Target, an FkbM family methyltransferase from Eubacteriales (possibly a single domain): MCDDGEIVVPVATIDEIVEKENPKVTMIKMDIEGSELEALKGAKKTIQRNKPKLAICIYHKPEDMLEIPLYIKSLVPEYKLYVRHHSNSNVETVLYAVRP

Starting binder: EIFIVPEDEDGNPYVHRVDGGGLRKVPYSFDIEEFLDNADDAEEIIVVESASEYREFVREYLDPNYSGEDFTVILNLPDSQ

Co-folded model of the target and the binder:
Amino acid sequence: MCDDGEIVVPVATIDEIVEKENPKVTMIKMDIEGSELEALKGAKKTIQRNKPKLAICIYHKPEDMLEIPLYIKSLVPEYKLYVRHHSNSNVETVLYAVRP
Amino acid sequence: EIFIVPEDEDGNPYVHRVDGGGLRKVPYSFDIEEFLDNADDAEEIIVVESASEYREFVREYLDPNYSGEDFTVILNLPDSQ
Repeated sequence: MCDDGEIVVPVATIDEIVEKENPKVTMIKMDIEGSELEALKGAKKTIQRNKPKLAICIYHKPEDMLEIPLYIKSLVPEYKLYVRHHSNSNVETVLYAVRP
Repeated sequence: EIFIVPEDEDGNPYVHRVDGGGLRKVPYSFDIEEFLDNADDAEEIIVVESASEYREFVREYLDPNYSGEDFTVILNLPDSQ
């Protein structure tokens, strides 16, 4: 039974934070234990407007490895997408997105 | 952890850590640029040309018999297929 604070979610979406502070966003890096796709949906406007470089962990949920790259492609069709798999003792798979 | 890398008014990057408590400024410490410079040096580079090809790769990766090394997949997905 899990009732502690092991799952951390952002208080505000990235879009809300960016709208409030209006920074120029050049990169977004995410490793949030399976909340990545939800957080990316909350960053839709930021990604579409700024087209920042992305480094997104996609290994926490089985569906993320497929769903996250395709979602990002739908937001910014011109992104160059790379999926990097690290097979050492901390097995990780990361989506990288950059503008051409 | 979530990090946003905005620029200040002088054009210098800085990092905001986004967590359940809001934004927290941290030193800039990750290097996607170094990764991109070394992408061609990965031990295995895989190129996929369609969403269907990528789906098949993902199915193979999640196969319980998969044993692989470090790799980089380049997703050359067409805009209209």

The modelled site had two strand edges. The binder's first strand paired with target residues K24 to D31, and its fifth with target L81 to H85. Its first helix lay against target K53, Y82 and Y96, and its second against target M65, L66 and P69.

All structures and binding outcomes were computed, and none was measured. Each variant was made from, and compared with, the best design so far, called the template.

## Variant 1

F3->W + Y54->V was computed to be strongly unfavorable. Binder F3 had rested against target K29, while binder Y54 had covered target M65, L66, P69 and V83 and hydrogen-bonded to the M65 backbone. The variant had no reliable docked structure. Valine lacks tyrosine's reach and hydroxyl, a plausible cause, although the bulkier tryptophan may also have contributed.

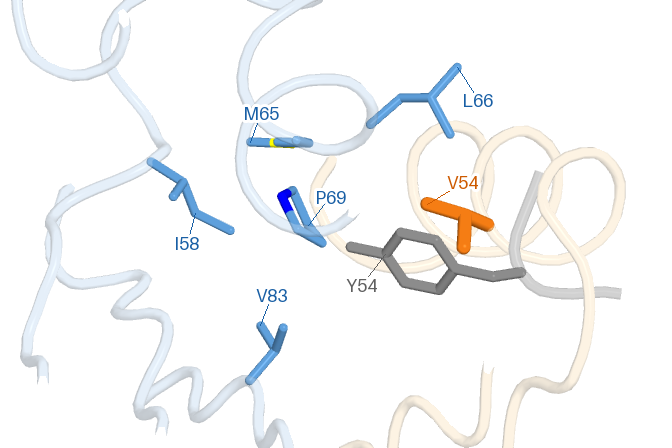
Y54->V near target M65, L66, P69 and V83, with the old side chain gray, the new one orange and target residues blue. Only one of the repeated predictions is pictured each time, with dashes for its possible hydrogen bonds; the discussion ignores those that don't recur across predictions.

## Variant 2

F35->I + F57->I scored about level with the template. In the binder's first helix, I35 kept the contact with target Y96 and added a backbone hydrogen bond to target R84. Binder F57 had only grazed target M65, and I57 made no lasting contact. Neither ring appeared essential, and the template was retained.

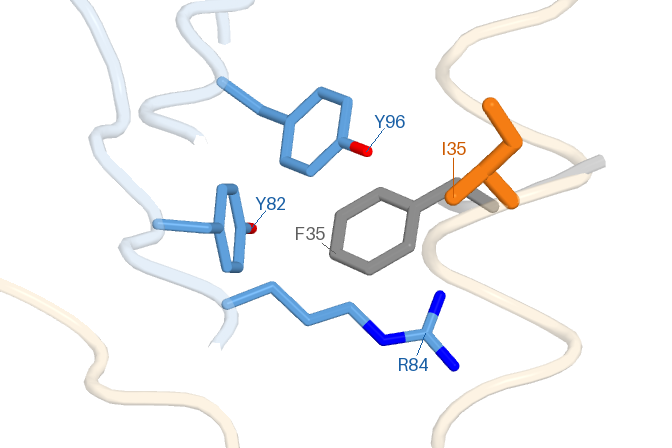
F35->I beside target Y82, R84 and Y96.

## Variant 3

I2->L was computed to be neutral and was not kept. In the binder's first strand, isoleucine had touched target M30 and I32, whereas leucine touched target M30 and I14. The replacement apparently traded one nonpolar contact for a comparable one.

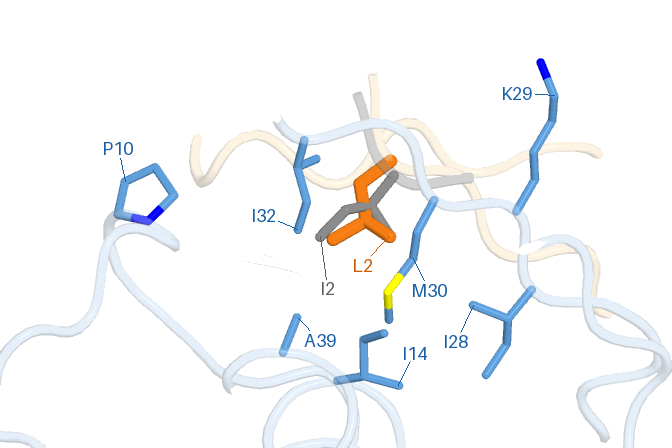
I2->L among target I14, M30 and I32.

## Variant 4

A39->L was favored by the calculation. Alanine, in the binder's first helix, had made no consistent contact, but leucine reached target Y82. The longer nonpolar side chain probably covered aromatic surface that alanine left open, outweighing a lost contact between binder F3 and target K29. This variant became the template.

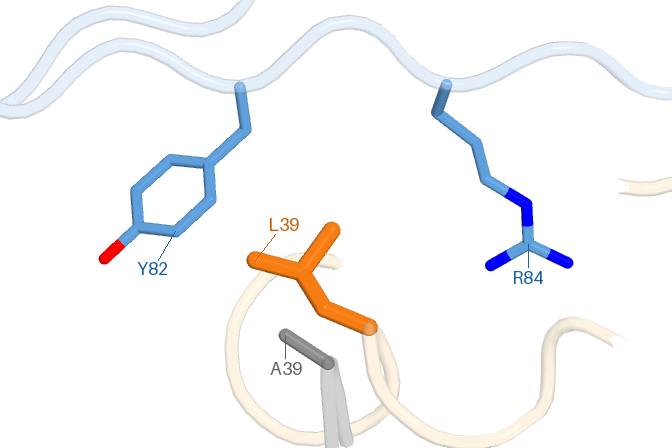
A39->L near target Y82 and R84.

## Variant 5

E33->D left the predicted binding essentially unchanged. Both acids formed a salt bridge from the binder's first helix to target K53, suggesting that the flexible lysine accommodated either length. The template kept E33.

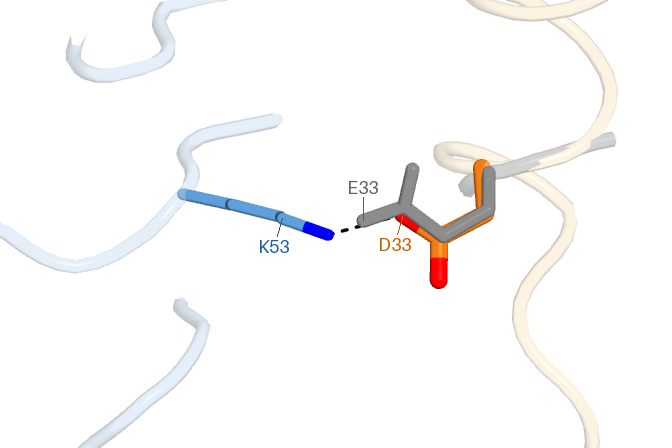
E33->D opposite target K53.

## Variant 6

D8->E + Y61->F was neither favored nor disfavored by the calculation. Neither acid at binder position 8 engaged the target steadily. In the second helix, F61 preserved the ring's contacts with target M65 and H85 but lost the hydrogen bond to H85, so the hydroxyl seemed dispensable. The pair was not adopted.

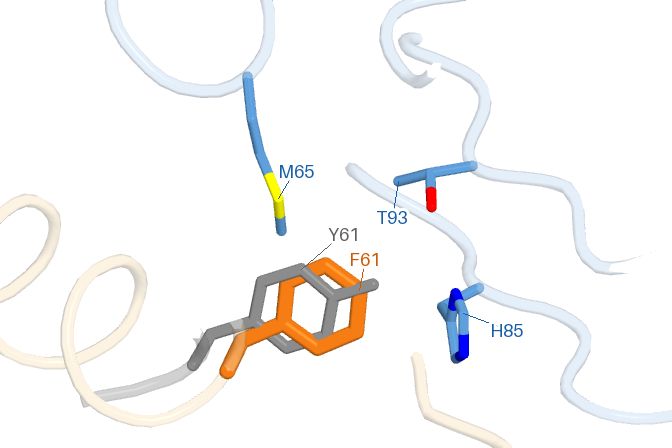
Y61->F beside target M65, H85 and T93.

## Variant 7

A42->L scored about the same as the template, which stayed in place. This binder loop residue touched target R84 as either alanine or leucine. Binder F35 gained contact with target Y82, while binder T72 exchanged its Y82 contact for a hydrogen bond to R84, with no evident net benefit.

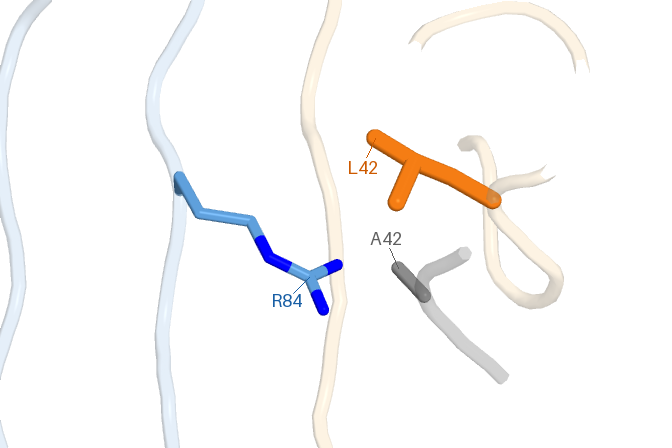
A42->L against target R84.

## Variant 8

E7->S + L77->Q was expected to be a much weaker binder. Binder E7 had paired with the backbone of target K24 and leaned on target T26. Binder L77, in a loop, had lain along target K73 and made a backbone hydrogen bond to it. The variant could not be placed with confidence. Losing side-chain coverage near the ends of both paired strands may have loosened them, but the two effects were not separated.

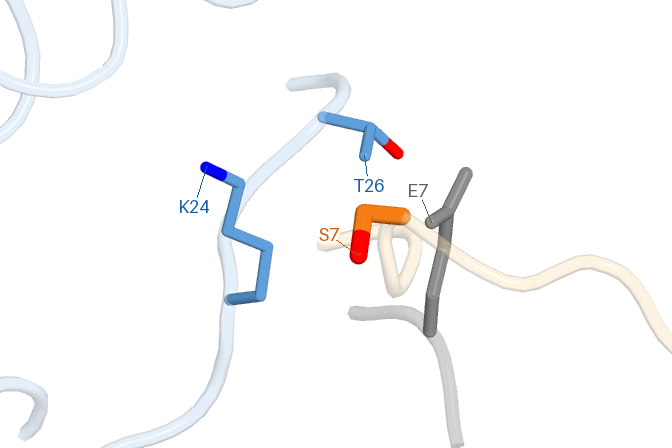
E7->S near target K24 and T26.

## Variant 9

A51->L made no appreciable difference to the calculation and was set aside. In the binder's second helix, leucine made a definite contact with target L70, which alanine had only brushed. The contacts did not explain why this nonpolar pairing brought no gain.

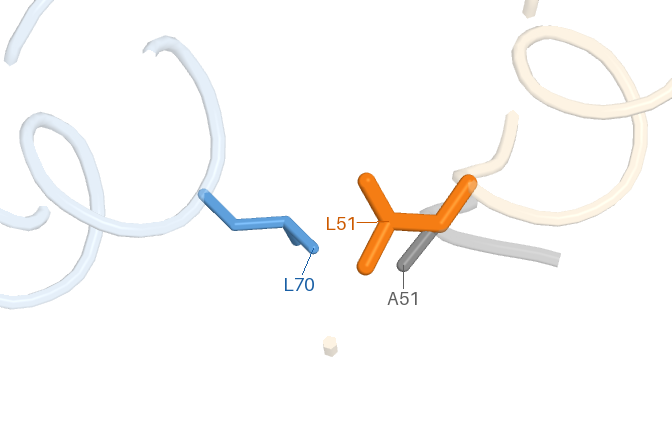
A51->L next to target L70.

## Variant 10

P6->V + L62->F was expected to be a stronger binder. Binder V6 retained proline's contact with target P23. In the second helix, binder F62 reached target P62, where leucine had made no persistent contact. Elsewhere, binder L39 gained target R84, and binder V5 lost a hydrogen bond to target T26. Aromatic rings pack well against proline, and valine suits a strand, so either replacement could have helped. Both entered the template.

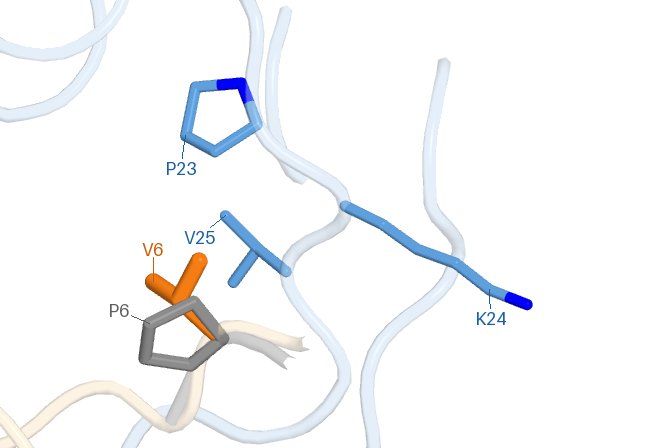
P6->V beside target P23, K24 and V25.

## Variant 11

N38->M was computed to have little net effect. Asparagine, in the binder's first helix, had been marginally in contact with target R84, and M38 formed a backbone hydrogen bond to it, which needs no particular side chain. Binder F35 gained target K29, but binder F30 lost target M27 and the salt bridge to target K53 disappeared. The template was unchanged.

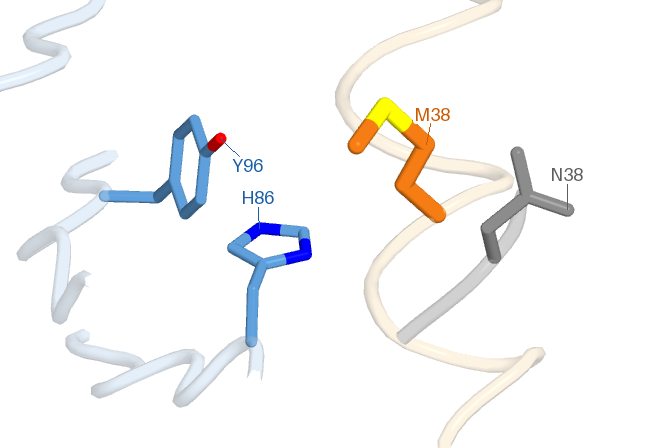
N38->M near target H86 and Y96.

## Variant 12

F57->L + T72->E scored below the template. Binder L57 gave up a faint contact with target M65. In the fifth strand, binder T72 had scarcely reached target V83 and R84, whereas E72 lay against R84 and formed a salt bridge. However, binder F71 lost its hydrogen bond to R84, and binder L75 lost target Y82. Because isoleucine had been tolerated at position 57, the cost of partly burying glutamate was the likelier cause, though it was not isolated.

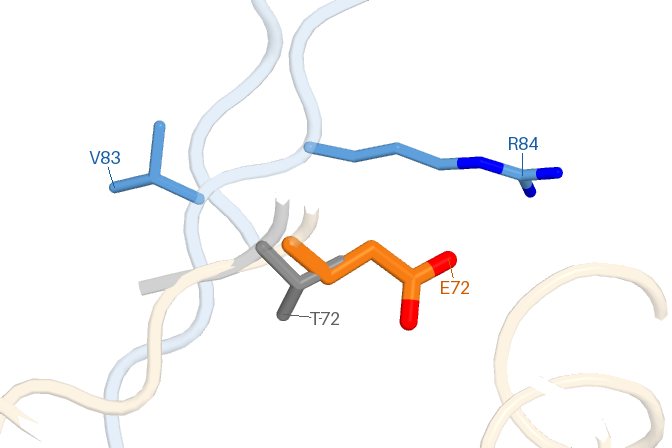
T72->E beside target V83 and R84.

## Variant 13

L75->R + D79->N was strongly disfavored by the calculation. Binder L75 had paired with the backbone of target L81 and nestled among L81, Y82 and V83. Binder D79 had formed a salt bridge with target K73 and touched target P77. Neither new residue held a stable contact, and the binder shifted on the target. Placing a charge on a nonpolar patch and removing the acid facing K73 could each have contributed.

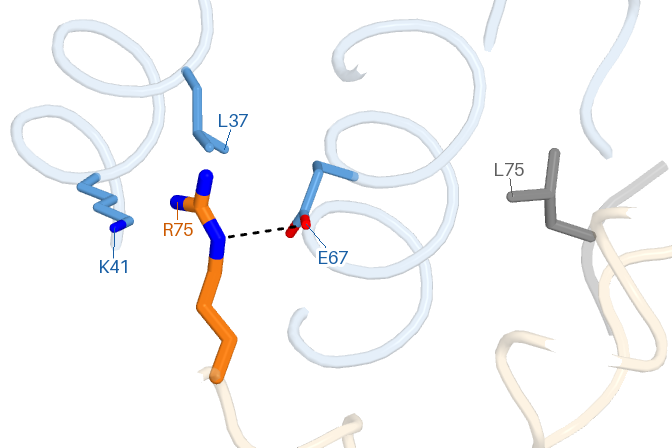
L75->R with the old binder overlaid on the new pose, near target L37, K41 and E67.

## Variant 14

I4->Y was computed to be unfavorable. Isoleucine, in the binder's first strand, had contacted target V25 and I28, and tyrosine extended this to target I14 and V18. Elsewhere, binder E7 lost side-chain contact with target K24, and binder L39 and F71 lost interactions with target R84. The large ring with its polar hydroxyl may have fitted this aliphatic groove poorly despite touching more of it.

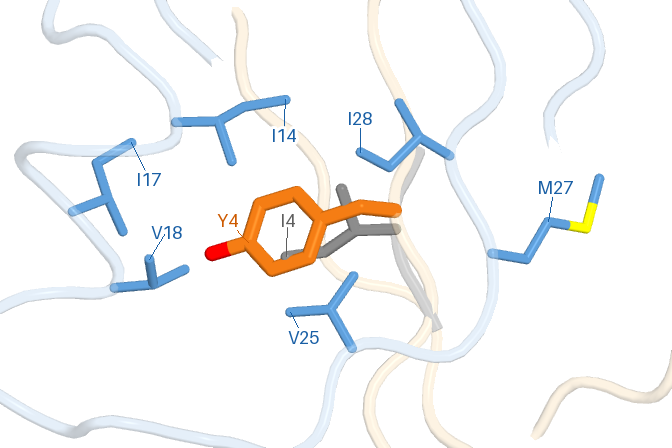
I4->Y among target I14, V18, V25 and I28.

## Variant 15

L23->F + L39->F was expected to bind more weakly than the template. Binder F23, in the third strand, touched target I17 just as leucine had. Binder L39 had by then spanned target Y82, R84 and Y96, but F39 kept only Y82, and binder Y61 lost its packing against target M65 and H85. A rigid ring may have suited position 39 less well than leucine, although F23 could have shared the responsibility.

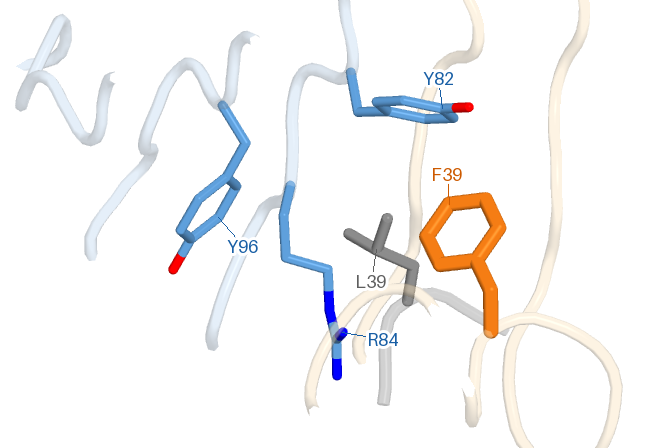
L39->F near target Y82, R84 and Y96.

## Variant 16

T72->M scored above the template and replaced it. Where threonine had made only glancing contacts from the binder's fifth strand, methionine lay across target Y82 and R84. Binder N38 also gained a hydrogen bond to target Y96, while the salt bridge to target K53 was lost. Methionine probably covered the tyrosine ring and the arginine's hydrocarbon stem without the desolvation cost of the glutamate tried earlier.

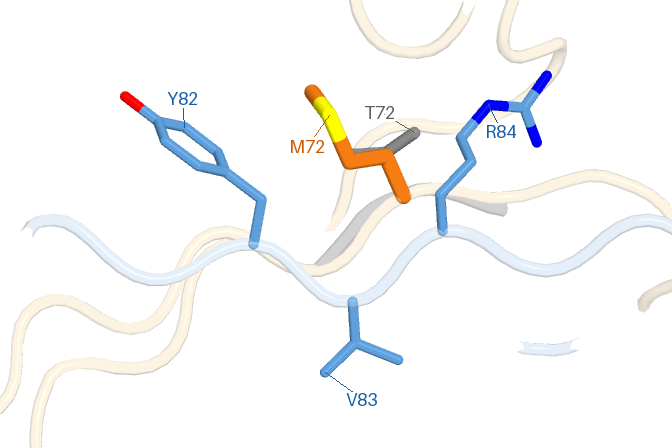
T72->M beside target Y82, V83 and R84.

## Variant 17

I2->E + F71->V was computed to be highly unfavorable. Binder E2 kept target I32 but exchanged target M30 for the like-charged target E33. Binder V71 still paired with and touched target H85 but lost the backbone hydrogen bond to target R84, and binder E69 no longer paired with target S87. Charge repulsion at position 2, where leucine had been tolerated, and removal of the ring at 71 were both plausible causes. The template was retained.

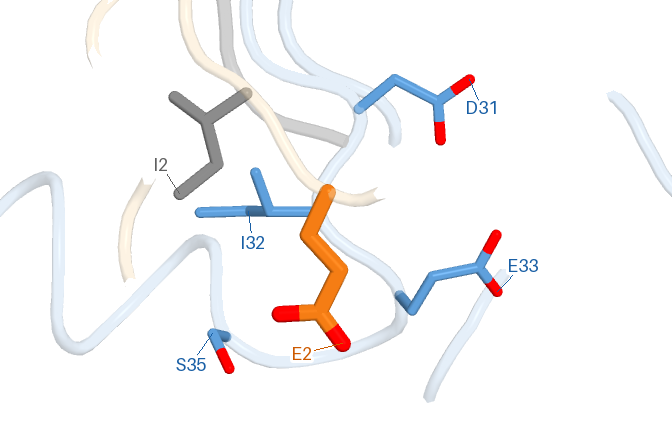
I2->E with the old binder overlaid on the new pose, near target D31, I32 and E33.

## Final design

The best design was variant 16, carrying P6->V + A39->L + L62->F + T72->M. It was expected to be a much stronger binder than the starting design, and its interface was predicted with confidence.

Final sequence: EIFIVVEDEDGNPYVHRVDGGGLRKVPYSFDIEEFLDNLDDAEEIIVVESASEYREFVREYFDPNYSGEDFMVILNLPDSQ

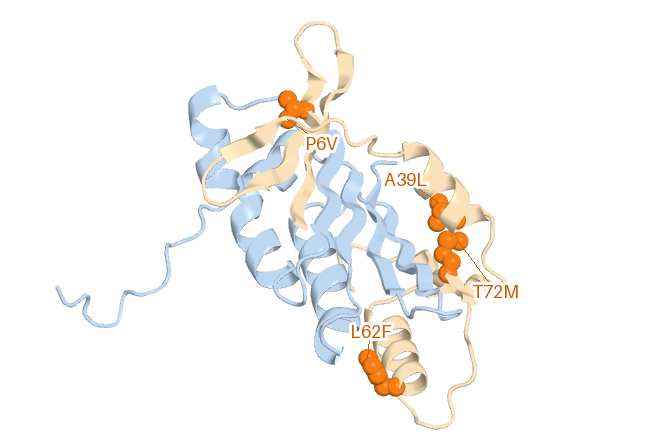
The whole final complex, with the target pale blue, the binder pale orange and side chains that differ from the start as orange spheres.

## Target preferences

The predictions favored a binder that paired with both strand edges, target K24 to D31 and L81 to S87, and covered the adjacent surface with nonpolar side chains. The clearest gains came around target Y82 and R84, from leucine at binder position 39 and methionine at 72. Valine at 6 and phenylalanine at 62, facing target P23 and P62, were favored as a pair.

Along the binder's first strand, the calculation preferred isoleucine to tyrosine at position 4 and accepted isoleucine or leucine at 2. Binder Y54 over the target M65 to P69 patch, F71 against target H85, L75 against target L81 to V83, and L77 and D79 at target K73 appeared worth preserving, as did F3 and E7. That evidence was less direct, because each was changed only in a strongly disfavored pair. Binder positions 8, 33, 35, 38, 42, 51, 57 and 61 tolerated the replacements made in neutral variants.

The predictions argued against charged residues at binder positions 2, 72 and 75 and against phenylalanine at 39, again on paired evidence, and against tyrosine at 4 on its own. An added contact or salt bridge did not ensure a gain. The calculation most clearly favored flexible, medium-sized nonpolar side chains that reached uncovered target surface while leaving the strand pairing intact.